Designing a nanobody against a PBS lyase

A tryptophan, set among hydrophobic side chains and flanked by arginines and aspartates, marks a largely helical site on a PBS lyase from Methanomicrobiales. A nanobody directed at this site was mutated in rounds, each starting from the best version so far, called the working design. All structures and binding effects described here were computed, and none was measured.

Target sequence, possibly a single domain: MPTKIQRGDEMPKASPEKERIEYLISLLRVSDIDTRWRAARTLAGLGDIALSPLLSRVYDDDDNVRLLSIWALGRMGDLRAADAVSRCRDDDNHFVKMASEGAVSRLSR

Starting nanobody: QVQLQESGGGLVQPGGSLRLSCAASGTTLSLFAMGWYRQAPGKERELVASIDMEGRTKYAESVEGRFTISRDNVKNTLYLQMNSLKPEDTAMYYCRDVVENSWGQGTQVTVSS

Co-folded model of the target and the binder:
């Protein structure tokens, strides 16, 4: 089968790190509970490079994605997330609210 | 952080029942995702049942219809009701906080005539 190659005038190619982060974020919504939480823990451990991607997911339509992203931001401990996670205390989902309060607490230390 | 203590294991005859309990203490985040796992001698630890934040449950095919996971958020306790027990259910059973990846010490279940 012939392979088609994207034109060179596209936006810069995603780095391997960015591709990995997007893959991990895609796992936050899967049905398998072990897979979701392993991905969340992994994202939290990546630190700085996962900050903006996680921040972009705190308003996702999927409750699991919001909850796990907020949890990961709190565990990461980067104060740049403080305002965003604080606003998530207004979420209509009870468990997302709980995760937001926990993340605020962790970031306040 | 999260401390888990299982109880309720023991020796039971085939066809019998047991109810396992797991008392959890620590942060409320331990309640988002909990599970029961088991490990028979010489085998890998396997998922038996899990329960998520919305109460959705998942079971290993070998136990579906016979085991029931539940939790009491007021008592902060996870349960596994095990009915119609078979010798192949013999294993060490572990409670797990899936969020923190924390494990209890385990409780032995032995199904033998």
């Amino acid at each position: 089968m012939p392979t088609k190659i994207q034109r060179g005038d596209e936006m810069p190619k995603a780095s391997p790190e960015k591709e990995r982060i997007e893959y991990l974020i895609s796992l936050l919504r899967v049905s398998d509970i072990d897979t979701r939480w392993r991905a969340a823990r992994t994202l939290a451990g990546l630190g700085d490079i996962a900050l903006s991607p996680l921040l972009s997911r705190v308003y996702d339509d999927d409750d699991n994605v919001r909850l796990l992203s907020i949890w990961a931001l709190g565990r990461m401990g980067d104060l740049r997330a403080a305002d965003a996670v604080s606003r998530c205390r207004d979420d209509d989902n009870h468990f997302v609210k709980m995760a937001s309060e926990g993340a605020v607490s962790r970031l306040s230390r | 952080q999260v401390q888990l203590q299982e109880s309720g294991g023991g020796l039971v005859q085939p066809g019998g029942s047991l109810r396992l309990s797991c008392a959890a203490s620590g942060t409320t985040l331990s309640l988002f995702a909990m599970g029961w796992y088991r490990q028979a001698p010489g085998k890998e630890r396997e998922l038996v049942a899990s329960i998520d934040m919305e109460g959705r449950t998942k079971y290993a095919e070998s136990v579906e219809g016979r085991f029931t996971i539940s939790r009491d958020n007021v008592k902060n306790t996870l349960y596994l009701q095990m009915n119609s027990l078979k010798p192949e259910d013999t294993a060490m059973y572990y409670c797990r906080d899936v969020v923190e990846n924390s494990w209890g010490q385990g409780t032995q279940v032995t199904v033998s005539s």

Residues are numbered sequentially along each chain, not by an antibody scheme. In the starting model, the nanobody's Phe32 (CDR1), Val98 and Val99 (CDR3) gathered around the target's Trp37, while Met53 (CDR2) lay against the target's Leu67 and Phe95. Salt bridges bordered this nonpolar center.

1. In the opening round, V99F made predicted affinity fall sharply. Val99 had rested against the target's Trp37 and Trp71, with its backbone hydrogen-bonded to Arg41. The variant could not be docked with confidence. Phenylalanine often pairs well with tryptophan, but this space probably could not hold a ring without displacing CDR3.

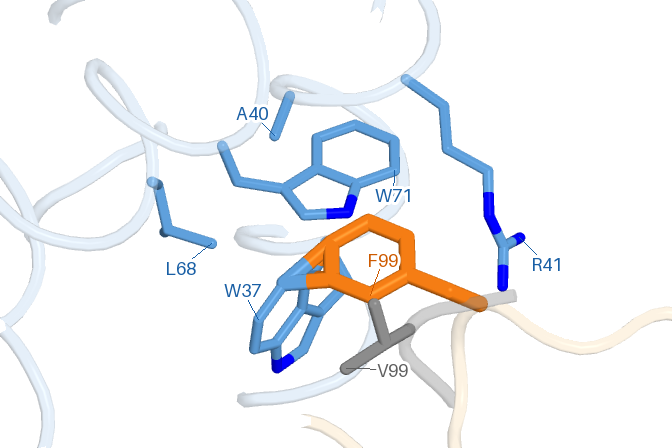
V99F near target Trp37, Arg41 and Trp71, with the old side chain gray, the new one orange and target residues blue. Dashes in these pictures mark polar contacts in a single prediction; only those that persist from model to model count as bonds in the text.

2. M53S/E54D left predicted affinity about the same, and neither mutation was kept. In CDR2, Met53 had touched the target's Asp63, Asn64, Leu67 and Phe95, while Glu54 sat near the like-charged Asp63. Ser53 retained the Phe95 contact, both new residues hydrogen-bonded to Asn64, and the nanobody's Ser50 settled against target Ile33. The polar gains may have offset the lost packing.

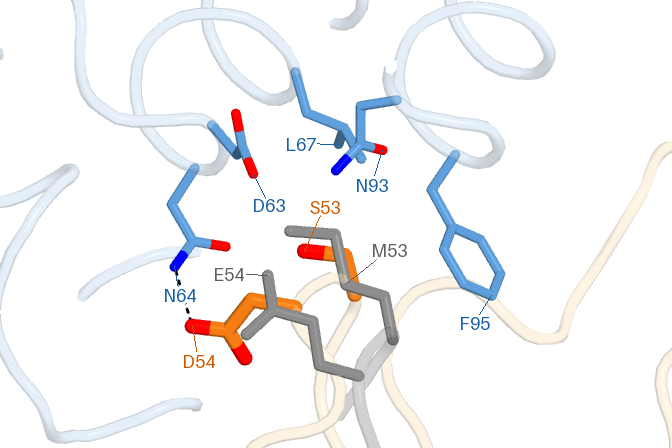
M53S/E54D beside target Asp63, Asn64, Leu67 and Phe95.

3. With M53H, predicted affinity rose, and the variant became the working design. His53 kept methionine's contacts with the target's Leu67 and Phe95 but no longer reached Asp63 or Asn64. The nanobody's Phe32 and Ala33 also lost contact with target Met98 and Ile33, respectively. These losses do not explain the gain, though a flat, less flexible side chain may have fitted better against leucine and phenylalanine.

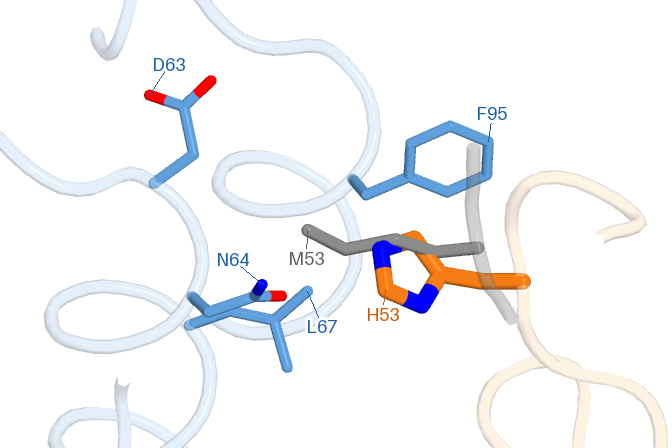
M53H with target Asp63, Asn64, Leu67 and Phe95.

4. D52N/R96Y was computed to be strongly unfavorable. Asp52 in CDR2 had lain against the target's Ile33 and formed a salt bridge with its Arg36. Arg96 in CDR3 had bridged to target Asp34, despite the like-charged Arg41 nearby. Neutral replacements could preserve neither charge pair, and no reliable binding mode emerged. The cost could not be divided between them.

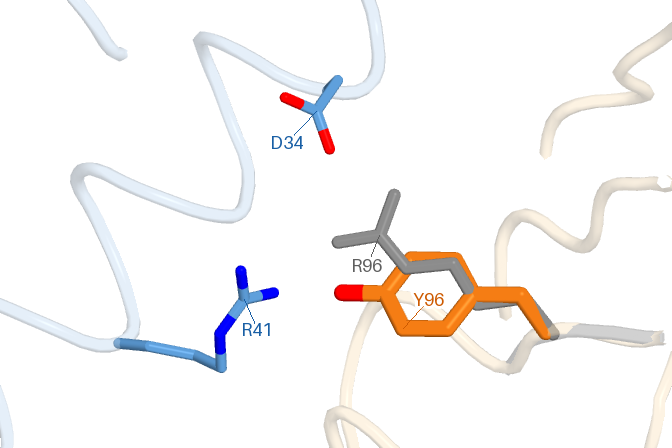
R96Y near target Asp34 and Arg41, overlaid on the earlier pose.

5. R96H alone also brought a steep fall in predicted affinity, with no dependable pose. Histidine is shorter than arginine and mostly uncharged at neutral pH, so it probably could not sustain the bridge to the target's Asp34. That attraction apparently outweighed any repulsion from target Arg41, and its loss could have been enough to account for round 4.

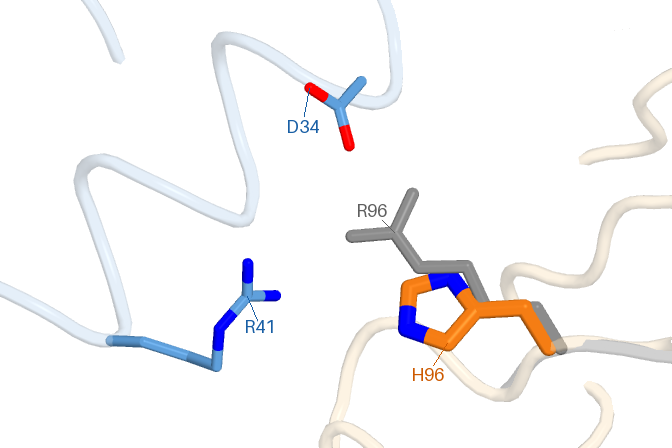
R96H near target Asp34 and Arg41, overlaid on the earlier pose.

6. Predicted affinity fell far below that of the working design with S50I/D52Y. In CDR2, Ser50 had only grazed the target's Ile33, while Asp52 paired with target Arg36. The mutations added bulk beside Ile33 and removed the acidic partner. Either crowding or the missing charge could explain why the model found no convincing placement.

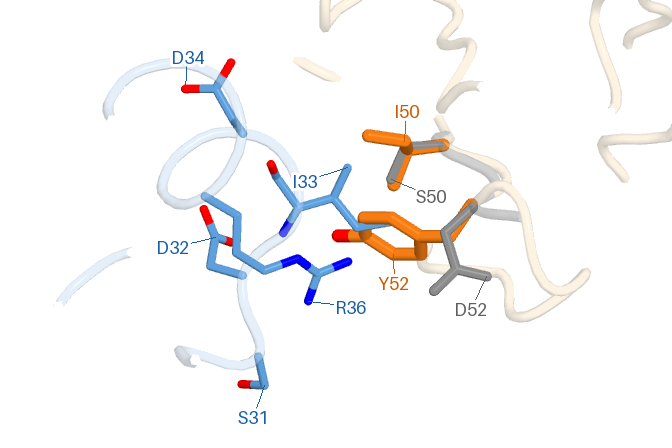
S50I/D52Y near target Asp32, Ile33 and Arg36, overlaid on the earlier pose.

7. The pair R56V/E100L proved strongly unfavorable in the calculation, leaving the pose uncertain. Arg56 in CDR2 had sat close to the target's Arg36, so valine should have relieved a repulsion. Glu100 in CDR3, however, had formed a salt bridge with target Arg75, which leucine cannot do. That loss was the likelier cause, although neither mutation was tested alone.

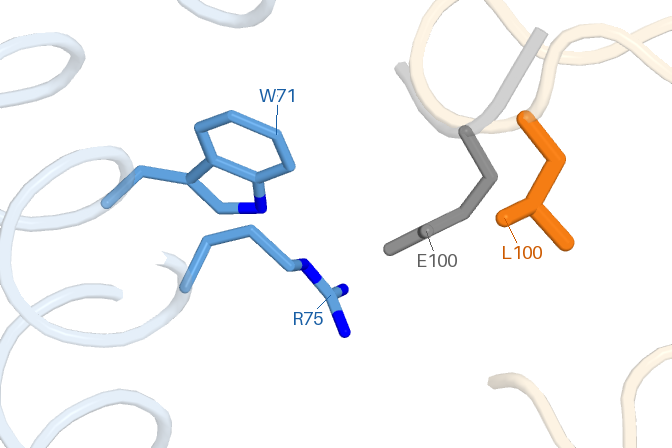
E100L near target Trp71 and Arg75, overlaid on the earlier pose.

8. S50K/D52K drove predicted affinity steeply down. Two long, positive side chains replaced the small residues beside the target's Ile33, and no trustworthy complex resulted. In the earlier pose, Lys52 would have faced target Arg36, turning attraction into repulsion. Together with rounds 4 and 6, this suggested a need for an acid at position 52, though each variant carried a second mutation.

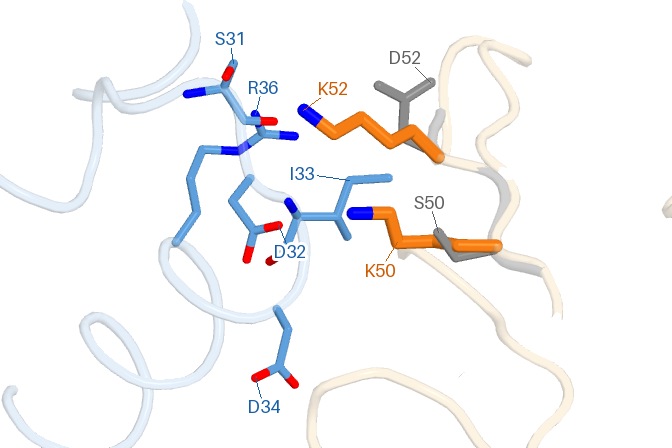
S50K/D52K near target Asp32, Ile33 and Arg36, overlaid on the earlier pose.

9. A large fall in predicted affinity followed H53M/V98A. The nanobody adopted a different pose: residue 53 moved from the target's Leu67 and Phe95 to its Trp37 and Trp71. Residue 98, which had touched Trp37 and made a backbone hydrogen bond to target Arg41, now met Phe95. Because Met53 had suited the original pose, the smaller side chain at 98 was the more plausible trigger.

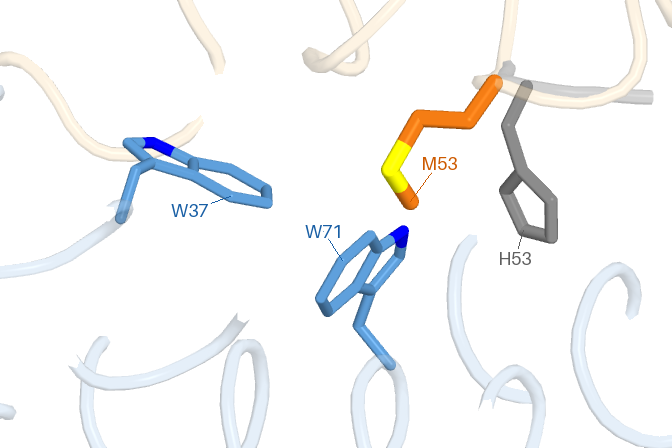
H53M with target Trp37 and Trp71, the old binder overlaid on the new pose.

10. N101F was computed to be highly unfavorable. Asn101 in CDR3 had leaned against the target's Arg41, and the variant could not be positioned reliably. Although aromatic rings can stack on arginine, this one may have crowded the residue that also hydrogen-bonded to the backbone of the nanobody's Val98 and Val99.

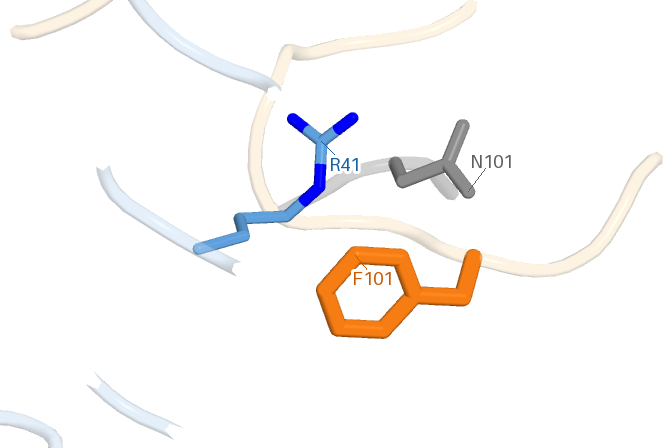
N101F near target Arg41, overlaid on the earlier pose.

11. Under F32V/V98M, predicted affinity again fell sharply, without a credible pose. Phe32 had spanned the target's Trp37, Leu67, Phe95 and Ala99, a surface that valine is probably too small to cover. Methionine at 98 meanwhile put a longer chain where valine had fitted against Trp37. Both replacements were nonpolar, which pointed to shape as the problem, at one position or both.

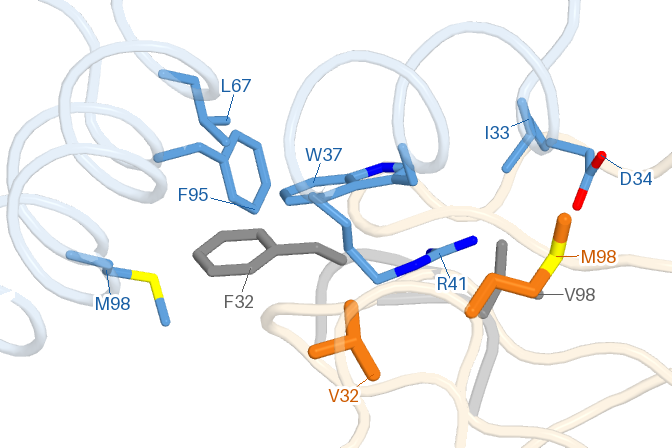
F32V/V98M near target Trp37, Arg41, Leu67 and Phe95, overlaid on the earlier pose.

12. S50D/K58R raised predicted affinity, and both mutations entered the working design. In CDR2, Arg58 preserved lysine's salt bridge to the target's Asp32 and also lay against that residue. Asp50 made fuller contact with target Ile33 than serine had, though it brought a like charge near Asp32. The nanobody's Phe32 regained target Met98, and its Arg56 no longer sat close to target Arg36. Closer packing and the eased repulsion may both have helped.

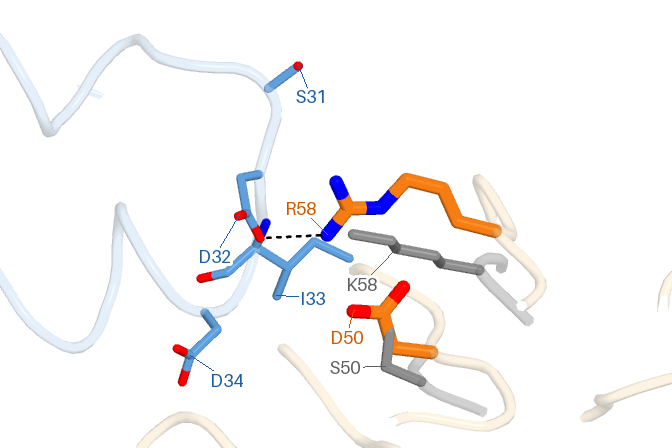
S50D/K58R beside target Asp32, Ile33 and Asp34.

13. H53M/G55D was computed to be roughly neutral and was not adopted. Met53 touched the target's Phe95 but missed Leu67, and neither glycine nor aspartate at 55 in CDR2 made a lasting target contact. The nanobody's Glu54 reached Phe95, while its Arg56 returned to the vicinity of target Arg36. The contacts did not clearly explain why histidine's advantage from round 3 was absent here.

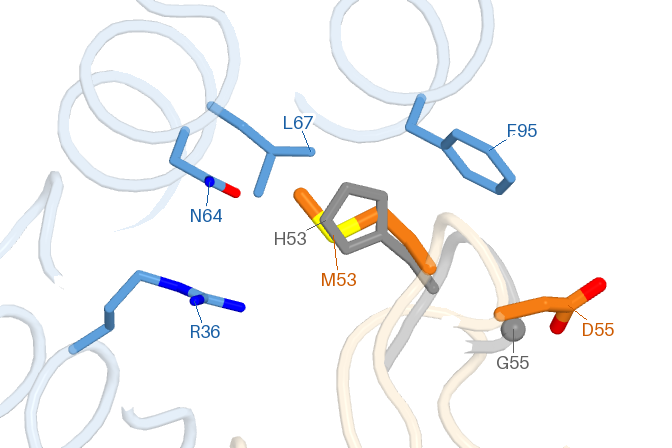
H53M/G55D with target Arg36, Asn64, Leu67 and Phe95.

14. Predicted affinity rose with E54D/R58K, which became the working design. The shorter Asp54 rested on the target's Phe95 and avoided the approach to Asp63 that glutamate had made. The restored Lys58 still bridged to target Asp32, although the nanobody's Phe32 lost contact with Phe95. Reduced repulsion was a plausible reason for the gain, but E54D was never isolated and had brought no net benefit alongside Ser53 in round 2.

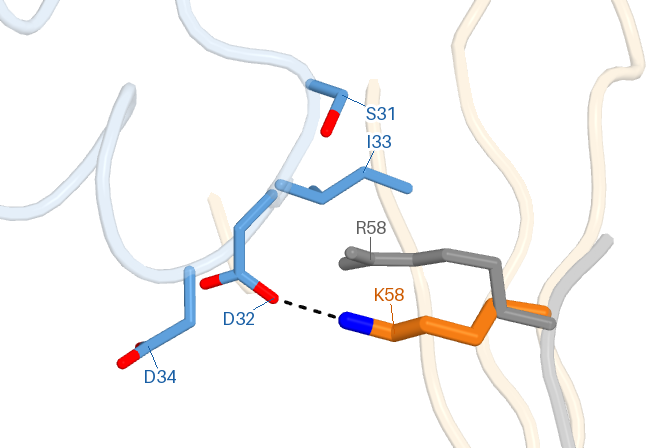
R58K beside target Asp32, Ile33 and Asp34.

15. The single mutation H53D was computed to be unfavorable. Asp53 kept the contact with the target's Phe95 but lost Leu67, while the nanobody's Ala33 gained target Trp37. Serine and methionine had also missed Leu67 in rounds 2 and 13 with little net effect. The penalty therefore more likely came from placing a charge against a nonpolar patch, next to the nanobody's acidic Asp54.

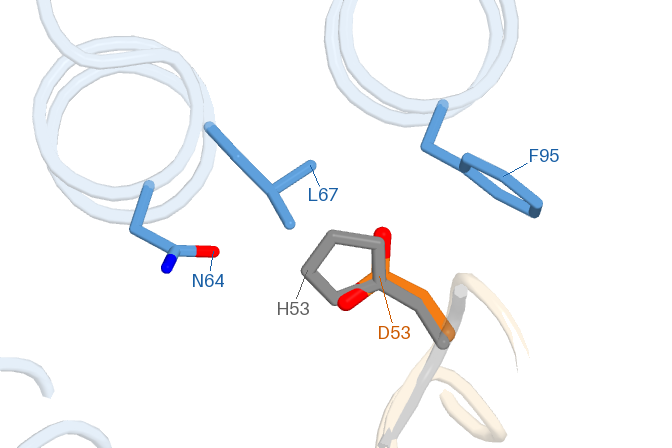
H53D with target Asn64, Leu67 and Phe95.

16. D50R/V99L lowered predicted affinity severely and yielded no well-defined complex. Arginine replaced a short residue lying against the target's Ile33, and leucine enlarged the valine that met its Trp37 and Trp71. Either might have overfilled its space, in keeping with the bulky replacements at 99 in round 1 and at 50 in rounds 6 and 8.

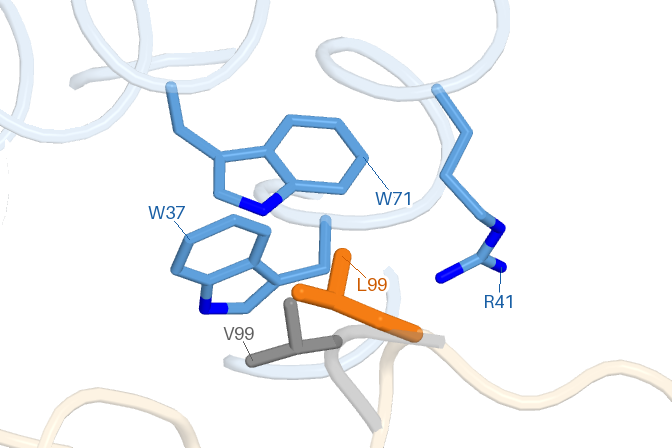
V99L near target Trp37, Arg41 and Trp71, overlaid on the earlier pose.

The best design came from round 14 and differed from the start by S50D/M53H/E54D, all in CDR2. Its predicted affinity was far higher than the starting nanobody's, and its interface was modelled with confidence.

Final nanobody: QVQLQESGGGLVQPGGSLRLSCAASGTTLSLFAMGWYRQAPGKERELVADIDHDGRTKYAESVEGRFTISRDNVKNTLYLQMNSLKPEDTAMYYCRDVVENSWGQGTQVTVSS

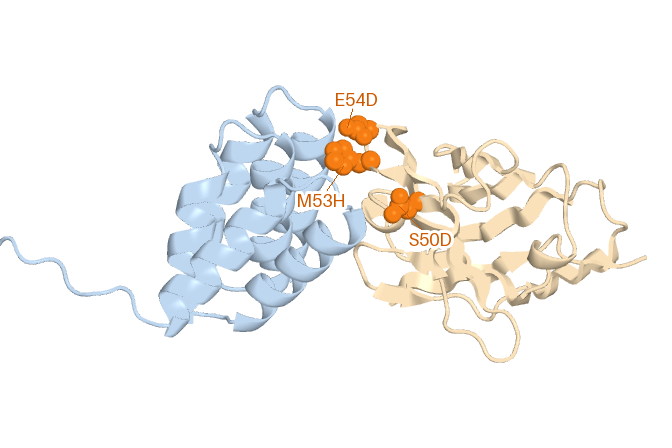
The final complex, with the target pale blue, the nanobody pale orange and side chains that differ from the start as orange spheres.

Against this target, the predictions favored a closely fitted nonpolar center. The nanobody's Phe32 covered target Trp37, Met98 and Ala99, while compact valines at 98 and 99 met Trp37 and held the backbone against target Arg41. A small residue at 101 suited the same arginine. In CDR2, they favored histidine at 53 against target Leu67 and Phe95, with short aspartates at 50 and 54 beside target Ile33 and Phe95, respectively.

Around this center, the predictions favored complementary charges: arginine at 96 for the target's Asp34, aspartate at 52 for its Arg36, glutamate at 100 for its Arg75, and lysine or arginine at 58 for its Asp32. Only the first of these was tested by a single mutation. They argued against removing those charges, adding bulk at 99 or 101, or putting an acid at 53. On the weaker evidence of paired mutations, they also discouraged large residues at 50, a smaller one at 32 and any resizing of Val98.